Editing a minibinder against a bacterial DUF4268 domain-containing protein

The target was a bacterial DUF4268 domain-containing protein with this sequence: MYSKQEAKQIRQQFWTMFGKRYDRKWMLYDTKLKDVVLKFSFEDRRALVSIDITHEDAIFRAYYYEKLLSLKSILLEEVNNELIFEENYQLESGKIISRVFVMLEGVKIKKQTDWPDVYEFYYENMSKLEAFFIEYKDFIEA

The starting minibinder had this sequence: QKKKKVSPEELKKVMKEFFEKYDKAVKKYKFGKPLSPYNLLSLFARYYNFDLKDVFNVYLAYFL

All structures and changes in binding came from prediction, and none was measured.

1. The first candidate made N39K/Y47M in the starting design, the initial parent sequence. In helix 2, N39 lay against target E66, and Y47 against target A58 and I59. Our calculations indicated that the pair favored complex formation, and both edits were kept. K39 only grazed target E66 and S70, while M47 covered target I59, against which binder A25 gained packing and binder K21 lost it. A positive charge near the glutamate or a more flexible side chain at 47 may have helped, but the edits were not tested separately.

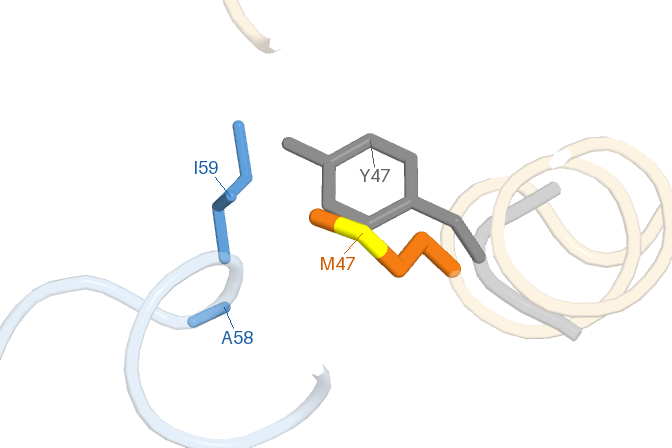
Y47M beside target A58 and I59, with the old side chain in gray, the new one in orange and target residues in blue. Here and below, any dashes link polar atoms that lie close in one sampled model; a bond that most other predictions lack is treated as absent in the text.

2. L43F replaced a helix 2 leucine that rested on target A62. As a result, predicted affinity fell sharply, and the parent sequence stood. The complex could not be modelled reliably, so the new contacts were unknown. Packing against an alanine can bring two helices close together, and there may have been too little room for a ring.

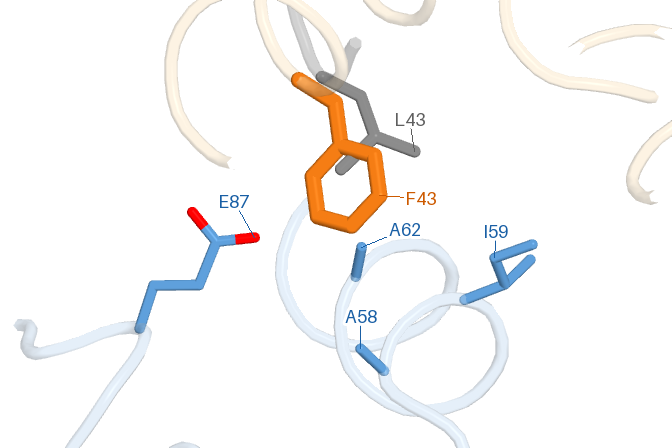
L43F overlaid on the parent pose, with target A58, I59, A62 and E87.

3. F31L/R46E changed a loop phenylalanine nestled among target F60, Y63 and Y64, and a helix 2 arginine that formed salt bridges with target E66 and E87. With these edits, the binder was expected to bind far worse, and neither was kept. No dependable bound structure emerged. Either lost aromatic packing or a negative charge facing two glutamates could have been responsible.

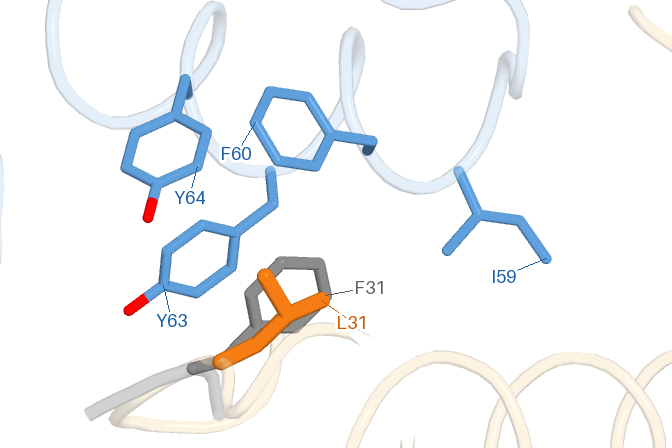
F31L with target I59, F60, Y63 and Y64.

4. Y29N/L43F combined a helix 1 edit with the phenylalanine opposite target A62. Y29 had touched target H55, D57 and F60 and hydrogen-bonded to the aspartate. In this binder, the pair greatly reduced predicted binding and was discarded. The binder's placement was uncertain. Asparagine probably could not reach as far as tyrosine, but L43F had already been damaging alone, so the cost of Y29N remained unknown.

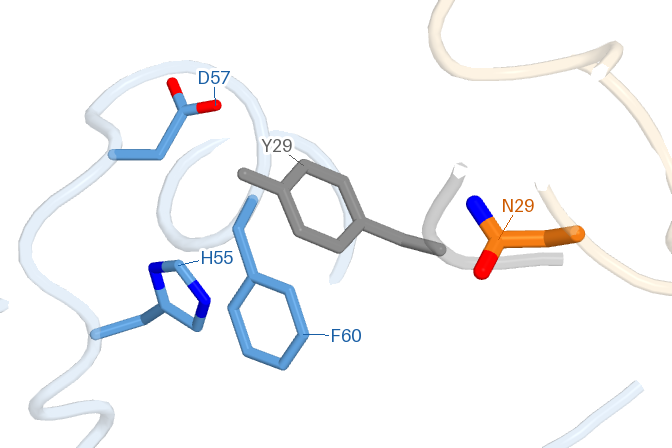
Y29N overlaid on the parent pose, with target H55, D57 and F60.

5. F31Y added a hydroxyl to the loop ring that contacted target F60, Y63 and Y64. Computed binding strength seemed far lower than for the parent sequence, which was retained. No trustworthy pose was found. The aromatic cluster may have offered the hydroxyl neither space nor a hydrogen-bond partner to make up for leaving water.

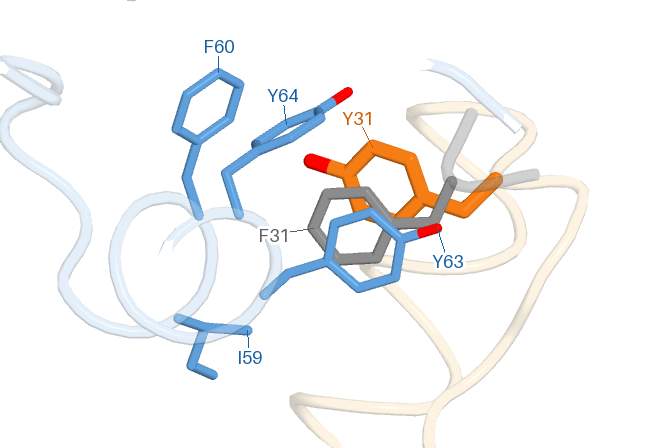
F31Y overlaid on the parent pose, with target I59, F60, Y63 and Y64.

6. Y22V altered a helix 1 tyrosine that had touched target Y63 at the start and now leaned on target I59. The prediction placed this candidate far below the parent sequence, and it was dropped. Its contacts could not be assigned. Valine, being short and less suited to helices, may have left a gap or loosened the binder's own fold.

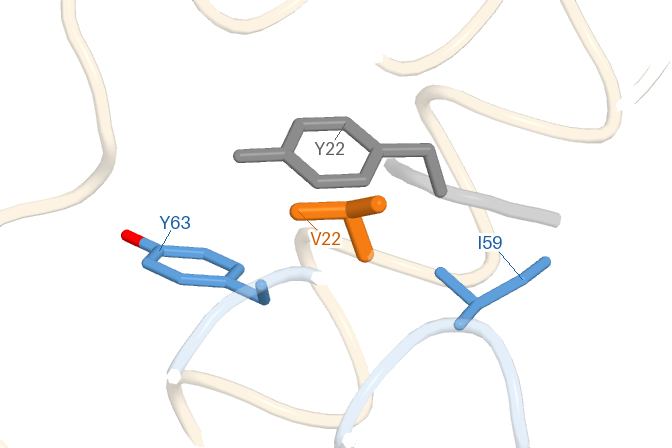
Y22V with target I59 and Y63.

7. Y29S/F31K replaced both the tyrosine lying on target H55, D57 and F60 and the phenylalanine lying on target F60, Y63 and Y64. Our calculations indicated that the edits strongly disfavored complex formation, so the parent sequence remained. No clear binding arrangement appeared. A small polar residue and a charged one were probably poor substitutes for two rings on this largely aromatic surface.

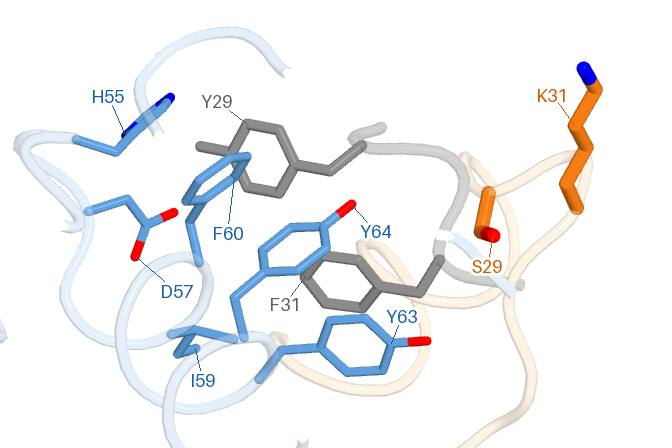
Y29S/F31K overlaid on the parent pose, with target H55, D57, I59, F60, Y63 and Y64.

8. F31V put a small, branched side chain in place of the loop ring that met target F60, Y63 and Y64. Modelled affinity decreased steeply as a result, and the edit was set aside. The bound geometry was unresolved. Because valine is also nonpolar, the result suggested that this site required the size or flat shape of phenylalanine as well as its hydrophobicity.

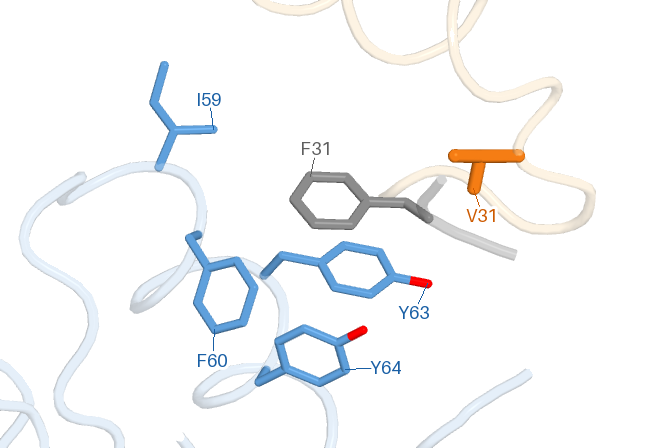
F31V overlaid on the parent pose, with target I59, F60, Y63 and Y64.

9. K39Y exchanged the helix 2 lysine that lightly brushed target E66 and S70. With this edit, the binder was predicted to bind much more weakly, and lysine stayed. There was no reliable model of the complex, and the light original contacts did not explain so large a loss. Removing a charge near the glutamate or adding a bulky ring may have mattered.

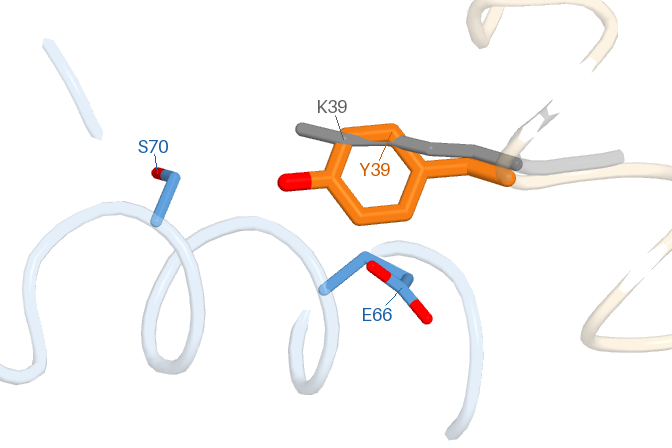
K39Y overlaid on the parent pose, with target E66 and S70.

10. K21R changed a helix 1 lysine that only just reached target I59. In this binder, the edit boosted predicted binding and joined the parent sequence. R21 now lay firmly against target I59. Arginine preserved the positive charge, so the gain probably came from its longer reach and the broader packing surface of its flat guanidinium group.

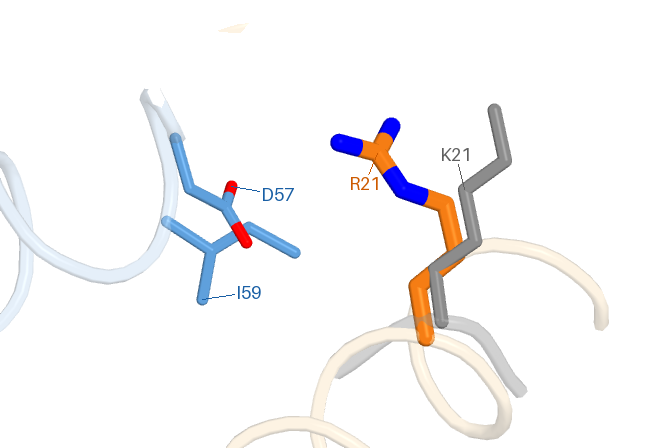
K21R with target D57 and I59.

11. K39T/Y48N altered two helix 2 residues. K39 by now rested against target E66, whereas Y48 had no lasting contact with the target. Predicted binding strength appeared far below that of the parent sequence, and both edits were rejected. The candidate had no well-defined pose. Threonine may have forfeited attraction to the glutamate, and losing Y48 may have disturbed the binder's fold, but these effects could not be separated.

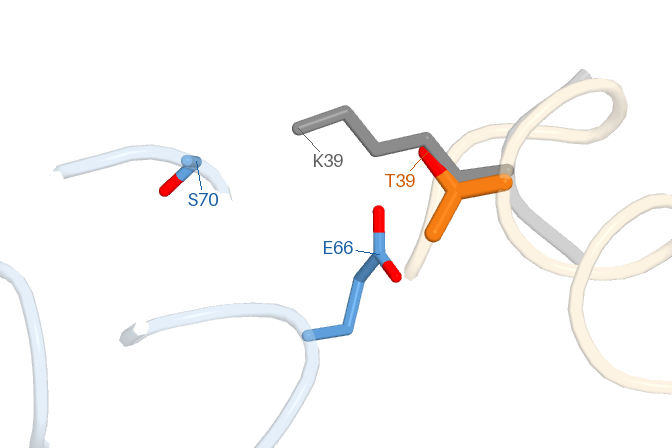
K39T overlaid on the parent pose, with target E66 and S70.

12. K39H placed histidine where the helix 2 lysine touched target E66. The calculation ranked it below the parent sequence, which kept its lysine. H39 still contacted target E66, so contact alone did not account for the decline. Histidine is shorter and mostly uncharged at neutral pH, and a preference for a long, positive side chain would fit all the residues tried here.

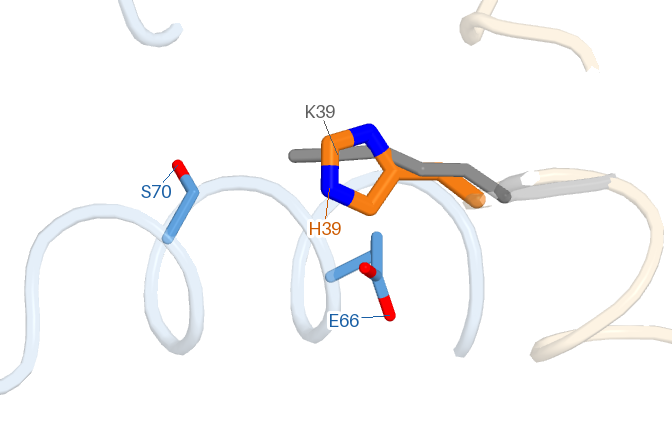
K39H with target E66 and S70.

13. A25G removed a helix 1 methyl group that sat against target I59. Our calculations indicated that this heavily disfavored complex formation, and alanine was retained. The binder could not be placed with confidence. Glycine probably both opened a small hole in the packing and made the helix more flexible.

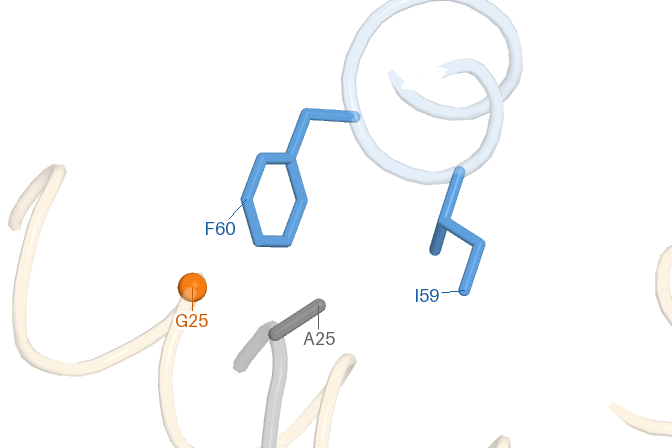
A25G with target I59 and F60.

14. Y22F/A25G trimmed two helix 1 residues, both in contact with target I59. As a result, computed affinity dropped greatly, and the parent sequence was unchanged. Again no credible pose emerged. A25G alone had been enough to cause such a loss. Y22F did not rescue it, but whether the tyrosine hydroxyl mattered remained open.

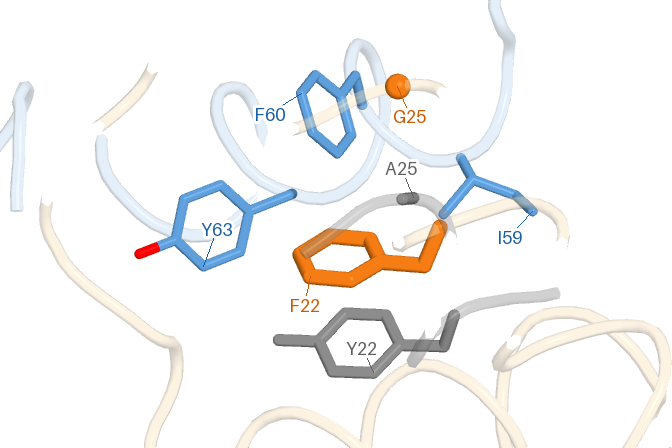
Y22F/A25G with target I59, F60 and Y63.

15. F31K/M47T replaced the loop ring among target F60, Y63 and Y64, along with the helix 2 methionine that now covered target A58 and I59. With both edits made, the binder was expected to bind far worse, and neither was carried forward. The new contacts were indeterminate. Placing a charge in the aromatic cluster was a plausible cause, although the shorter, polar threonine could also have contributed.

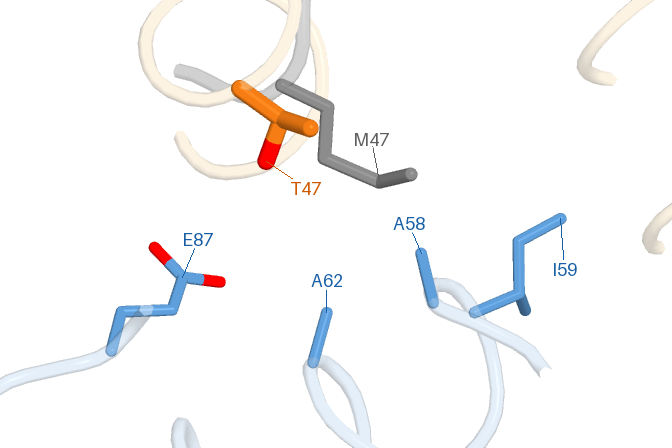
M47T overlaid on the parent pose, with target A58, I59, A62 and E87.

16. A25L/Y29T enlarged the helix 1 residue touching target I59 and shortened the one touching target H55, D57 and F60. In this binder, the combination severely reduced modelled binding and was discarded. No convincing complex was obtained. Leucine may have crowded a space suited to alanine, or threonine may have failed to replace the tyrosine's packing and hydrogen bond.

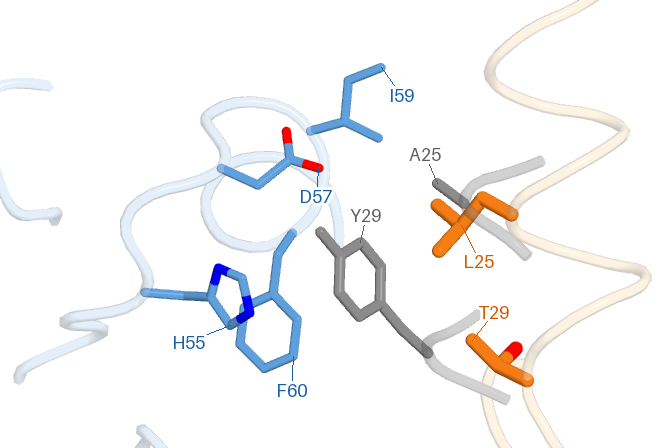
A25L/Y29T overlaid on the parent pose, with target H55, D57, I59 and F60.

17. L43V/L64A shortened the helix 2 leucine on target A62 and the binder's terminal leucine, which made no consistent target contact. Predicted binding strength seemed higher than for the parent sequence, and both edits were adopted. V43 touched target A62 and E66, while binder A64 still lacked a steady partner. A closer fit at 43 would agree with the poor result for the larger phenylalanine, but neither edit was tested alone.

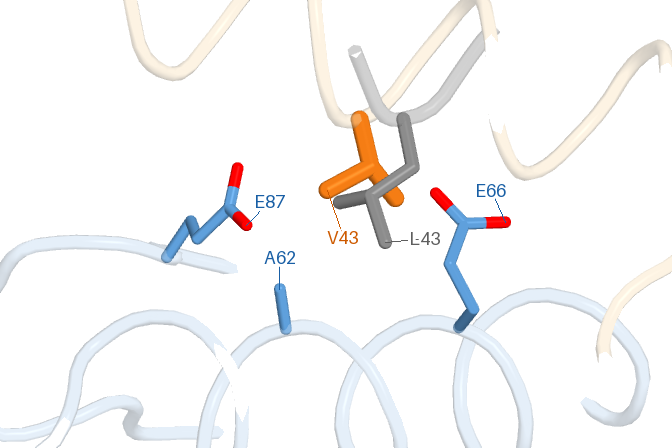
L43V with target A62, E66 and E87.

18. F31Y/K33L changed two loop residues. F31 sat among target F60, Y63 and Y64, and the backbone of K33 hydrogen-bonded to target Y63 and to the backbone of target A142. The prediction put the candidate far below the parent sequence, and it was rejected. Its pose was unreliable. F31Y had been damaging alone in an earlier parent and probably sufficed here. Leucine could in principle make the same backbone bonds, so the need for lysine was unsettled.

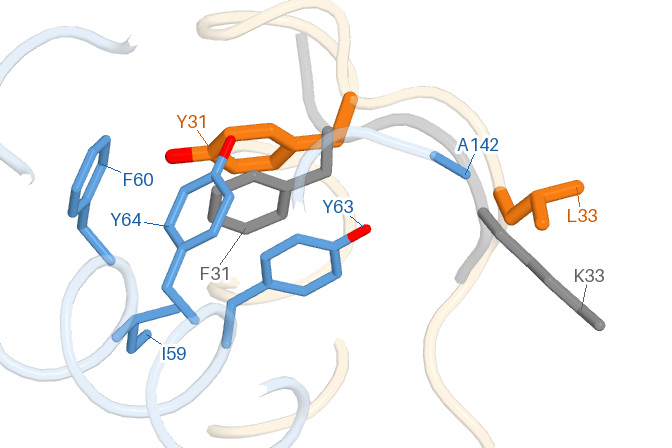
F31Y/K33L overlaid on the parent pose, with target I59, F60, Y63, Y64 and A142.

The best design was candidate 17, which carried K21R/N39K/L43V/Y47M/L64A. It had a confidently modelled interface and was predicted to bind far better than the starting design. Its sequence was: QKKKKVSPEELKKVMKEFFERYDKAVKKYKFGKPLSPYKLLSVFARMYNFDLKDVFNVYLAYFA

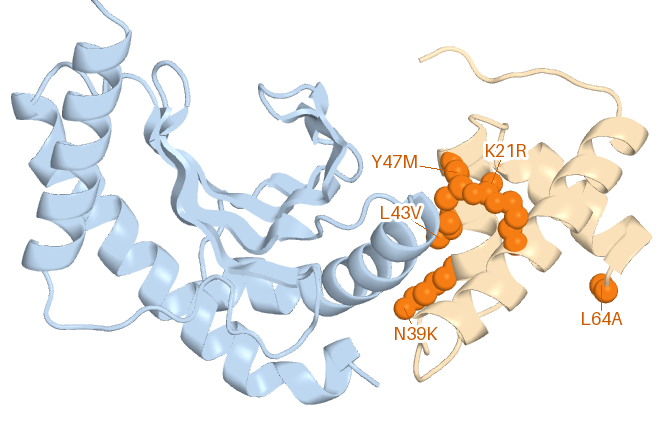
The final complex, with the target in pale blue, the binder in pale orange and side chains that differ from the start as orange spheres.

Against this target, the predictions favored phenylalanine at binder position 31, set among target F60, Y63 and Y64. Beside it, the best design kept Y29 across target H55, D57 and F60, with its hydrogen bond to the aspartate. Its loop also supplied backbone hydrogen bonds from K33 to target Y63 and A142, and packing from L35 against target Y63 and E66. Target I59 was surrounded by binder F18, R21 and M47, with arginine preferred to lysine at 21. Y22 and A25 also appeared worth preserving, although neither was among the final design's steady contacts.

Along helix 2, the predictions favored a compact nonpolar residue at 43, opposite target A62, and positive side chains near the acidic patch. R46 formed salt bridges with target E66 and E87, and lysine fared best at 39 despite its variable contact. The changes to avoid, each predicted to be very costly alone, were tyrosine or valine at 31, valine at 22, glycine at 25, tyrosine at 39 and phenylalanine at 43. Small polar residues at 29 and charge reversal at 46 also looked risky, but were tested only alongside other edits.